Mutating a minibinder against nucleoside diphosphate kinase

The target was a fungal (leotiomyceta) nucleoside diphosphate kinase, an enzyme that transfers phosphate between nucleotides. The site combined a nonpolar helical surface with charged and polar residues from neighbouring helices, loops and strands.

Target sequence: MADEQTFIAIKPDGVQRGLVGPIISRFEQRGYKLVAIKLTKPGAEHLKEHYADLKDKPFFAGLVEYMNSGPICAMVWQGRDAVKTGRTLLGATNPLVSAPGTIRGDFAIDVGRNVCHGSDSVENAKKEIALWFKAGEVVDWASENAKWIYEKP

Starting binder, 73 residues: SKRALIREKAASKVMLRGVIRKFAGTEAALERVKNSGDYALIERLDARRRFLDREMEGIQPYIRLLYLKIMAQ

Folding the sequences together gives this model.
């Protein structure tokens, strides 16, 4: 439960807007543990693999082109319910219906500029983490503050 | 051509509106069945919701790309 991990990416629009720090802060303030982070330009072939389920859609090439347009901040966050709660912290995919206090509700307006991505299931989180990070890049470390976040570890 | 790009942008906007409508319908369906105990139906609807979500994520950057290409003509 507390070992659950999720993949969170800050898209090129979020990086260009200087939202890396604010987004990290939202996850840390909630009590999640950062276990991997990198700023990267992964390249078109990597992005095609990440979006492979959309490969037959007419927008696929443009999506890859856009996501390849600048750096992406890729992260892994760990903690109880990280996948579902991580997406709650991000807010709805359409920022105009995202609640105030969510990342998208506070920082985004348009669906195509929704600043971030979060894994939609535990199964997909594992696939995305493995795609974006090598095993040694995900750090196993113990937070000294766990007893202040979790009543029963 | 510029004219072809304009037509493709218009078609893509129609597609986006359709996906938004399908997403809202799928969320309403999930709300109706959330306590039904039909976990197979719930998972199928959630998978559809997730895929529609990914479609919305992809269509908007494409529309913007088409806009930029039109303006570059």
């Amino acid at each position: 439960m507390a070992d659950e991990q999720t993949f969170i990416a800050i898209k090129p629009d979020g990086v260009q807007r200087g939202l890396v720090g604010p987004i990290i802060s939202r996850f840390e303030q909630r009590g999640y543990k950062l276990v991997a982070i990198k700023l990267t330009k992964p390249g078109a072939e990597h992005l095609k693999e990440h979006y492979a389920d959309l490969k037959d859609k007419p927008f696929f090439a443009g999506l890859v082109e856009y996501m390849n347009s600048g750096p992406i901040c890729a992260m892994v966050w760990q903690g109880r319910d990280a996948v579902k709660t991580g997406r709650t912290l991000l807010g709805a995919t359409n920022p105009l219906v995202s609640a105030p206090g969510t990342i998208r509700g506070d920082f985004a307006i348009d669906v195509g500029r929704n600043v971030c991505h979060g894994s939609d299931s535990v199964e997909n989180a594992k696939k995305e983490i493995a795609l974006w990070f090598k095993a040694g890049e995900v750090v196993d470390w113990a937070s000294e503050n766990a007893k202040w976040i979790y009543e029963k570890p | 051509s510029k004219r072809a790009l304009i037509r493709e942008k218009a078609a893509s906007k129609v597609m986006l509106r359709g996906v938004i409508r399908k997403f809202a319908g799928t969320e309403a369906a999930l709300e109706r069945v959330k306590n039904s105990g039909d976990y197979a139906l719930i998972e199928r609807l959630d998978a559809r919701r997730r895929f529609l979500d990914r479609e919305m994520e992809g269509i908007q950057p494409y529309i913007r790309l088409l806009y930029l290409k039109i303006m570059a003509q």

The binder initially engaged the site mainly through its second helix. All structures and binding outcomes were computed predictions, not measurements. Each variant was made from, and compared with, the best design so far, called the incumbent; mutations always refer to the binder.

1. The Arg54→Ile variant was predicted to bind worse than the incumbent. In the second helix, Arg54 had formed a salt bridge with target Asp53 and a hydrogen bond to the backbone of target His50. Isoleucine can supply neither, which may explain why the variant could not be placed reliably on the target.

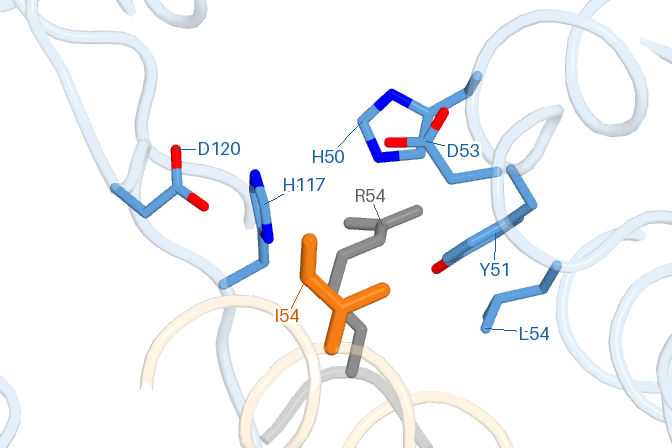
Arg54→Ile, with the old side chain gray, the new one orange, and target residues including His50, Asp53 and Leu54 blue. The close-ups each come from a single predicted structure, whose polar contacts are dashed; the text goes by what most predictions agree on, which may be fewer bonds.

2. Carrying Glu8→Gln, Arg50→Leu and Gln60→Phe, the binder formed a weaker predicted interaction than the incumbent. Glu8, in the first helix, had no stable partner, whereas Arg50 had rested against target Asp120 and Gln60 against target Val111 and Gly112. No dependable complex emerged. Nonpolar replacements may have suited these loops poorly, but no single mutation could be blamed.

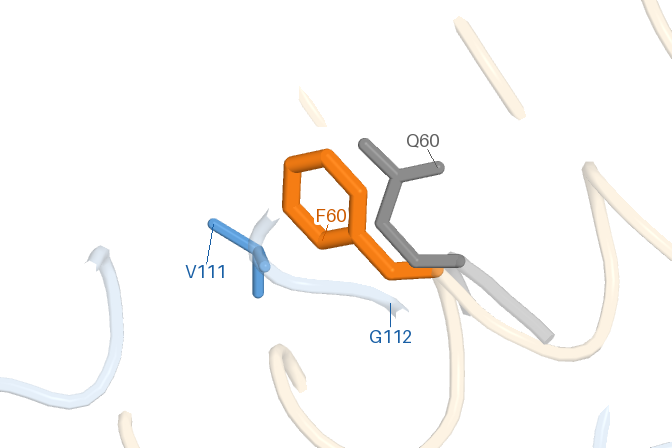
Gln60→Phe beside target Val111 and Gly112.

3. Introducing Lys9→Arg left the predicted affinity about the same, and the incumbent stayed. Neither side chain made lasting contact with the target from this first-helix position, and the exchange preserved the positive charge.

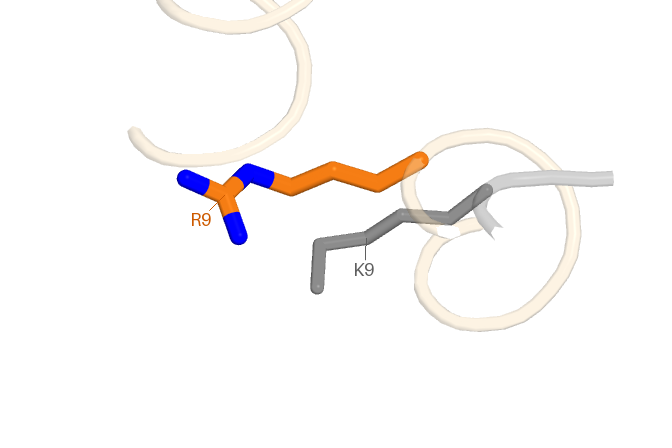
Lys9→Arg, with no target residue near enough to be drawn.

4. The Glu57→Lys variant was compared with the incumbent, and its modelled binding was judged worse. Glu57 had made a salt bridge with target Lys11. Reversing the charge probably turned attraction into repulsion, although the new arrangement was too uncertain to inspect.

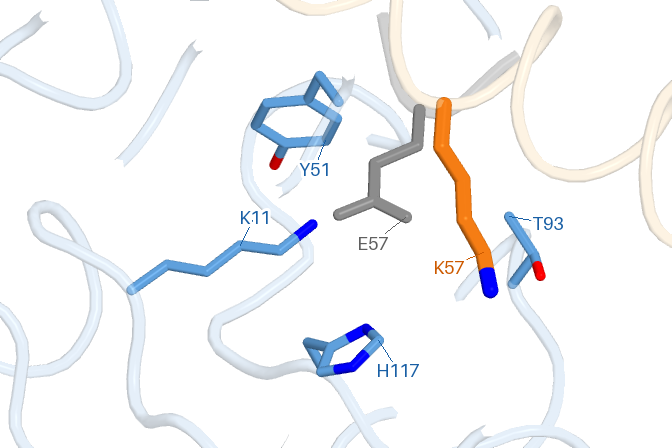
Glu57→Lys near target Lys11, Tyr51, Thr93 and His117.

5. With Arg50→Phe, Glu57→Asp and Leu65→Asn, the binder was expected to hold the target more weakly. The original residues had met target Asp120, Lys11, and the helix bearing Gly62 and Glu65, respectively. The mutations removed a positive charge, shortened an acid and made a nonpolar side chain polar. Any of these could have mattered, and there was no trustworthy structure to consult.

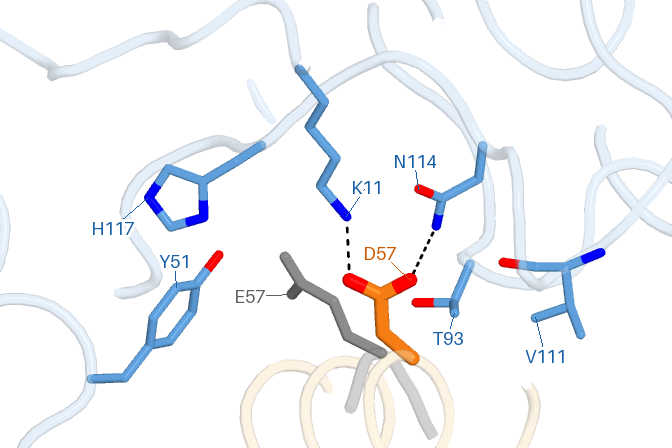
Glu57→Asp among target residues including Lys11, Asn114 and His117.

6. Introducing Pro61→Trp decreased the predicted affinity. The compact proline had sat against target Leu63 and Tyr66. The variant had no well-defined binding geometry, plausibly because the bulky indole ring did not fit that space.

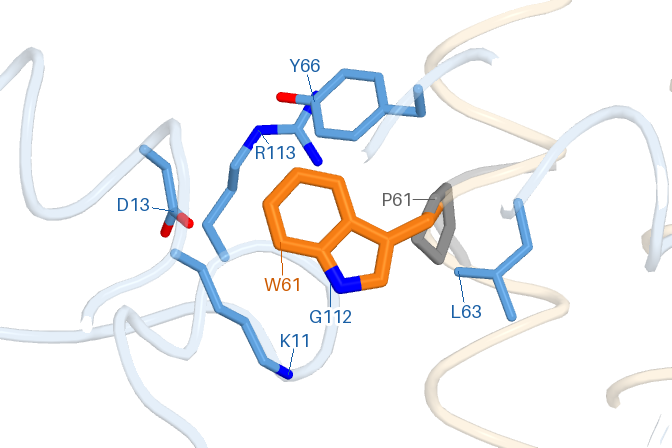
Pro61→Trp near target Lys11, Leu63 and Tyr66.

7. The Arg50→His variant was predicted to bind better and became the incumbent. Where arginine had only leaned on target Asp120, histidine made a hydrogen bond to it. Elsewhere, binder Ile20 and Met56 gained contact with target Asn94 and Thr93, and binder Glu57 hydrogen-bonded to target His117, while binder Met15 and Arg64 left target Pro58 and Arg113. The benefit may therefore have come partly from a reseating of the whole interface.

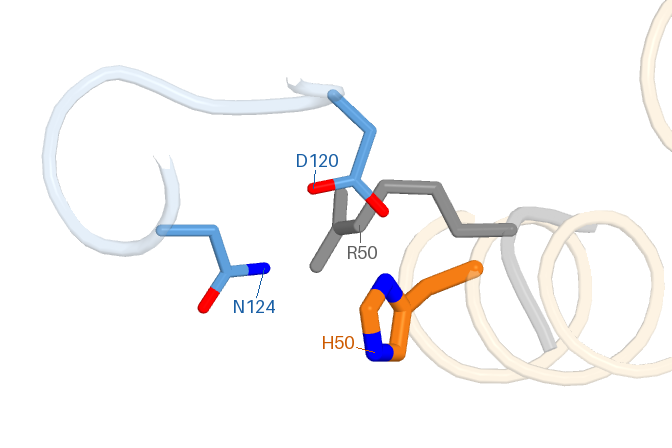
Arg50→His beside target Asp120 and Asn124.

8. Carrying Tyr62→Ser, the binder formed a far weaker computed interaction than the new incumbent. Serine still touched target Phe59 and Gly62, but presumably covered much less of them than the aromatic ring had. Binder Gln60 also lost its hold on target Thr93 and Asn114, and binder Ile20 left target Asn94, although binder Arg64 regained target Arg113.

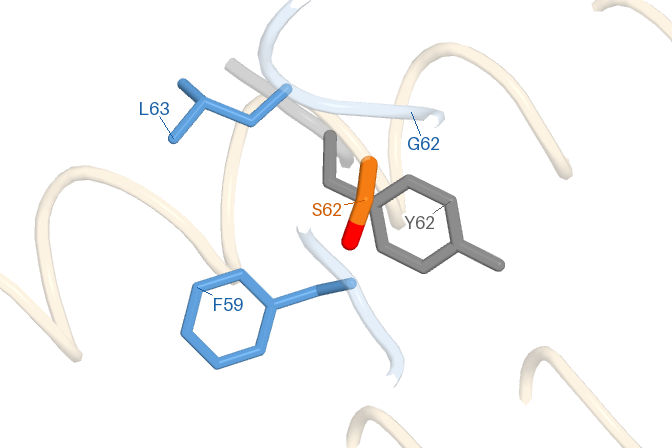
Tyr62→Ser beside target Phe59, Gly62 and Leu63.

9. Introducing Leu65→Met lowered the modelled affinity. Leucine had spanned target Gly62, Glu65 and Tyr66, whereas methionine reached only Gly62. Both side chains are nonpolar, so leucine's branched shape seemed to be what suited this helical surface.

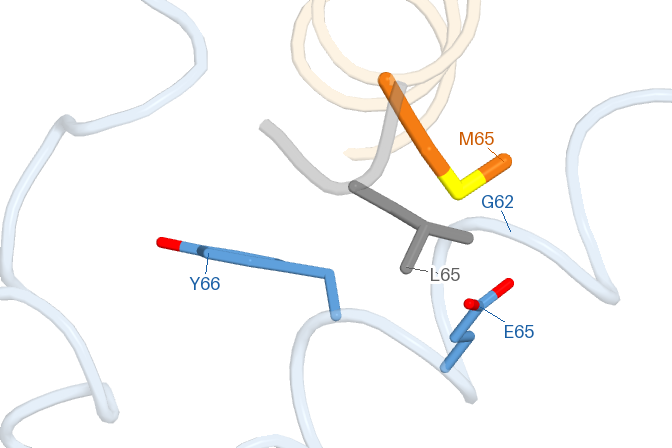
Leu65→Met beside target Gly62, Glu65 and Tyr66.

10. The Arg64→His variant was judged worse than the incumbent in predicted binding. Arginine had lain against target Tyr66 and formed a salt bridge with target Asp13. Histidine kept Tyr66 and hydrogen-bonded to target Arg113, apparently a poor trade for the charge pair. Binder Ile20, Gln60 and Leu65 also lost contacts.

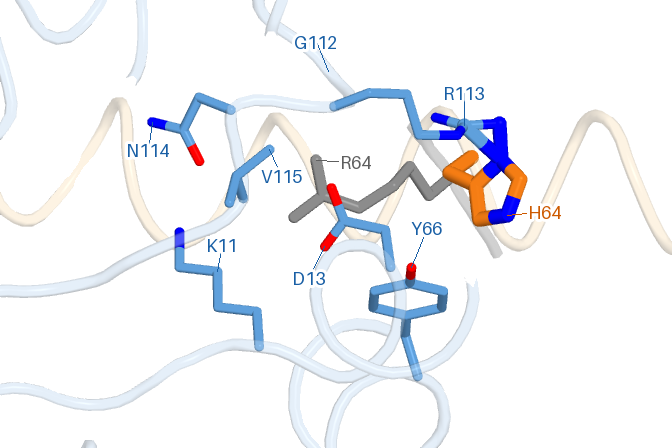
Arg64→His near target Asp13, Tyr66 and Arg113.

11. With Arg54→Met, Gly58→Ile and Gln60→Asp, the predicted interaction was far weaker. Arg54 had paired with target Asp53, and Gly58 had grazed target Leu54, Phe59 and Leu63. Gln60 had hydrogen-bonded to target Asn114 and the backbone of Thr93 and Val111. No reliable complex was obtained, and the effects of lost charge, added bulk and lost hydrogen-bond donors could not be separated.

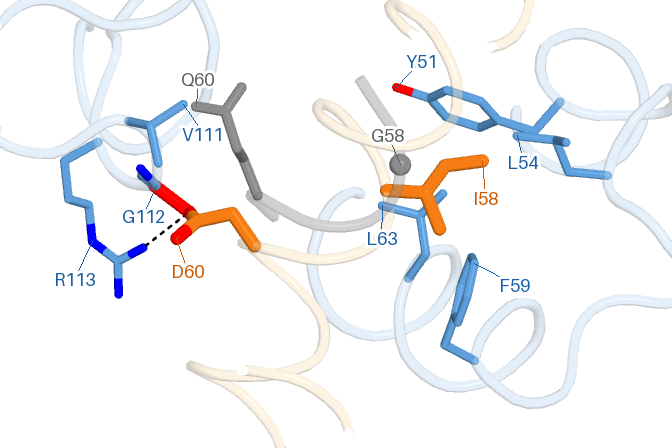
Gln60→Asp and Gly58→Ile among target residues including Leu54, Phe59, Leu63 and Val111.

12. Introducing Tyr62→Ala reduced the expected affinity. Like serine, alanine stayed in contact with target Phe59 and Gly62, and binder Arg64 again met target Arg113. That both small residues fell short suggested that the ring's broad surface mattered. Alanine spared the other contacts that serine had disturbed, perhaps explaining its milder penalty.

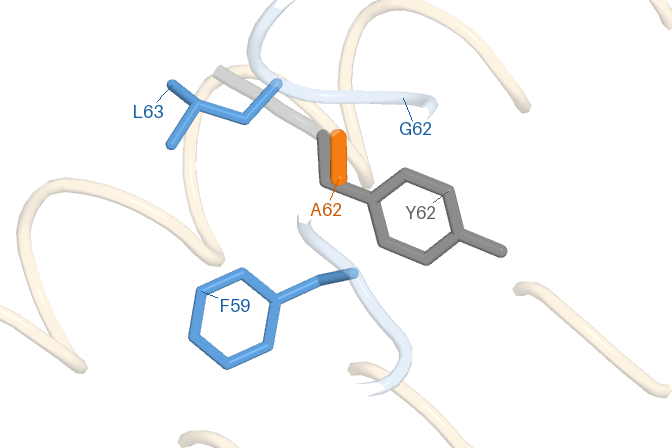
Tyr62→Ala beside target Phe59, Gly62 and Leu63.

13. The Gly58→Ser variant was predicted to bind far worse than the incumbent. Glycine had only brushed target Leu54, Phe59 and Leu63, yet with serine the binder found no convincing placement. The helix probably passed so close to the target here that even a small polar side chain was hard to accommodate.

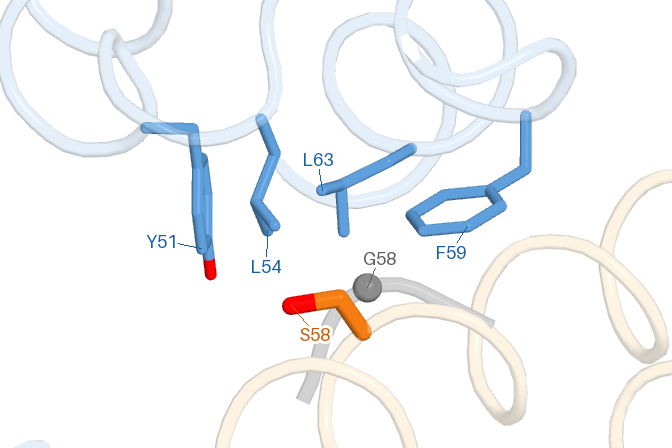
Gly58→Ser facing target Tyr51, Leu54, Phe59 and Leu63.

14. Carrying His50→Glu, the binder formed a much weaker modelled interaction. Histidine had hydrogen-bonded to target Asp120, while glutamate left the bound structure uncertain. Repulsion between the acids was a likely cause, since both histidine and arginine had been accommodated there.

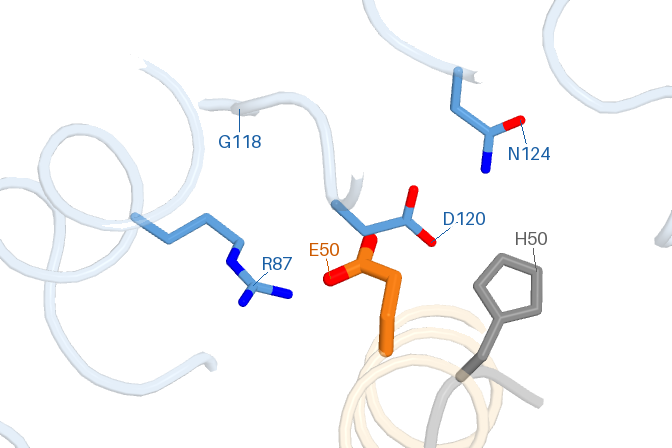
His50→Glu near target Arg87, Asp120 and Asn124.

15. Introducing Arg54→Ser sharply decreased the predicted affinity. The salt bridge to target Asp53 disappeared, and serine scarcely reached target Leu54. Binder His50 picked up target Asn124, while binder Ile20 lost target Asn94. Together with the isoleucine result, this pointed to a need for arginine's length and charge.

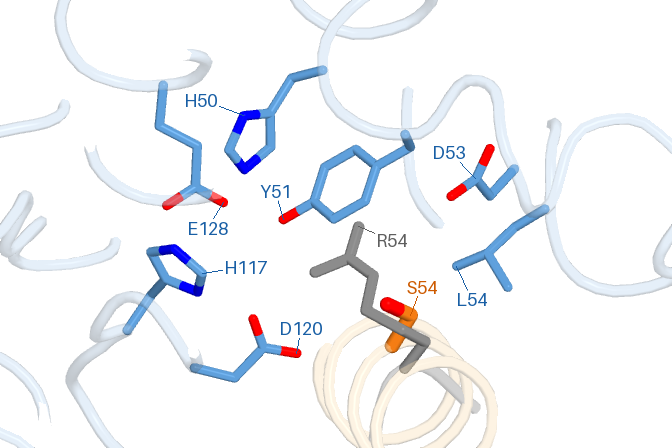
Arg54→Ser near target Asp53, Leu54 and Glu128.

16. The Pro61→Asp variant was judged far better in computed binding and became the incumbent. Aspartate retained the contacts with target Leu63 and Tyr66 and added a salt bridge to target Lys11. That pairing probably helped, and removing proline may also have eased strain in the helix. Binder Met15 regained target Pro58. The gain came although binder His50 and Gln60 lost their hydrogen bonds to target Asp120 and Asn114, and binder Met56 left target Thr93.

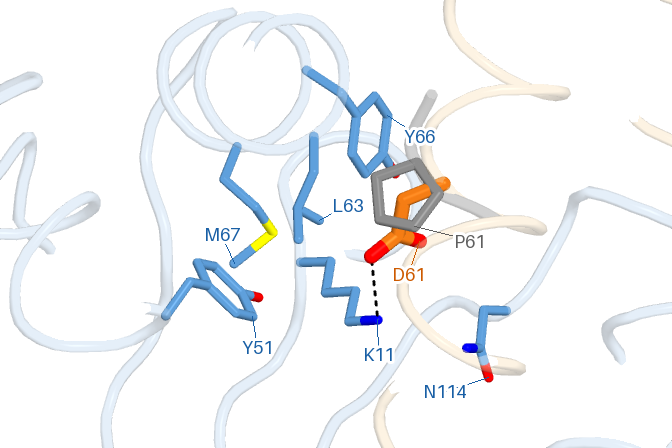
Pro61→Asp near target Lys11, Leu63 and Tyr66.

17. With Ile59→His, Leu65→Tyr and Lys69→Ala, the binder was expected to hold the target far more weakly. Histidine kept isoleucine's contact with target Phe59, but tyrosine missed target Tyr66, and alanine gave up a salt bridge to target Glu65. Binder Met15 also came away from target Pro58 and Phe59. New contacts by binder Met56 and Gln60 apparently did not compensate, and each mutation's share remained unknown.

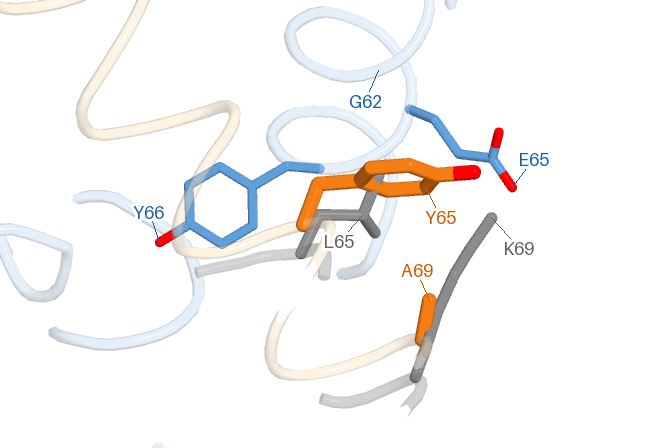
Leu65→Tyr and Lys69→Ala beside target Gly62, Glu65 and Tyr66.

18. Introducing His50→Arg, Ile59→Leu and Asp61→Ser increased the predicted affinity, and all three were carried forward. Arginine and leucine rested on target Asp120 and Phe59, as their predecessors had. Serine replaced the salt bridge to target Lys11 with a hydrogen bond, keeping contact with target Tyr66 but not Leu63. Binder Met56 recovered target Thr93, while binder Met15 lost target Phe59. These contacts did not clearly explain the gain, and no mutation could be credited alone.

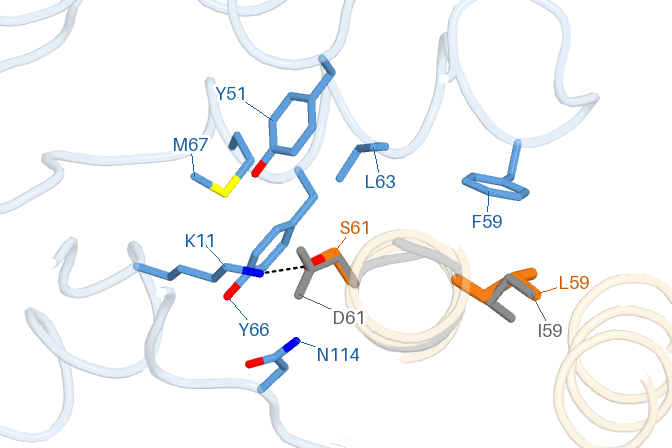
Asp61→Ser and Ile59→Leu among target residues including Lys11, Phe59 and Tyr66.

19. The Arg64→Tyr variant was predicted to bind worse than the incumbent. Tyrosine lay against target Asp13, Tyr66, Gly112 and Arg113 and removed a positive charge from beside Arg113, but it forfeited the salt bridge to Asp13. Binder Met56 also lost target Asn94. As with histidine, new contacts seemed not to repay the missing charge pair.

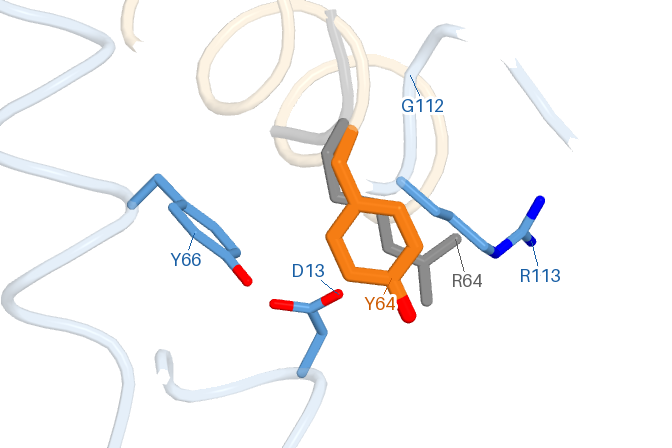
Arg64→Tyr beside target Asp13, Tyr66, Gly112 and Arg113.

The best design overall was variant 18, which had a confidently modelled interface and was predicted to bind far better than the start. Because position 50 had returned to arginine, it differed from the start only by Ile59→Leu and Pro61→Ser.

Final sequence: SKRALIREKAASKVMLRGVIRKFAGTEAALERVKNSGDYALIERLDARRRFLDREMEGLQSYIRLLYLKIMAQ

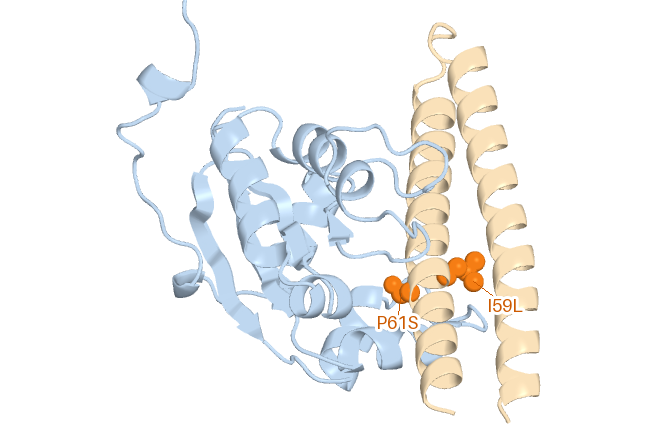
The whole final complex, with the target pale blue, the binder pale orange, and the side chains changed by Ile59→Leu and Pro61→Ser as orange spheres.

For this target, the predictions favored a binder helix with charges matched to the site. The best support was for a long, positive Arg54 reaching target Asp53 and Glu128, an acidic Glu57 at target Lys11 and His117, and Arg64 paired with target Asp13. Binder position 61 did best with a small polar residue, aspartate or serine, that engaged target Lys11, and position 50 accepted histidine or arginine beside target Asp120. Salt bridges from binder Asp53, Glu55 and Lys69 to target Arg87, Lys57 and Glu65, and the hydrogen bonds of binder Gln60, were also present but never tested individually.

Along the target surface from Phe59 to Tyr66, the predictions favored a close fit, with glycine at binder position 58, the tyrosine ring at 62 and leucine at 65. Leucine or isoleucine served at 59. They disfavored like charges at binder positions 50 and 57, loss of arginine at 54 or 64, even a small side chain at 58, a bulky ring at 61 and small residues at 62.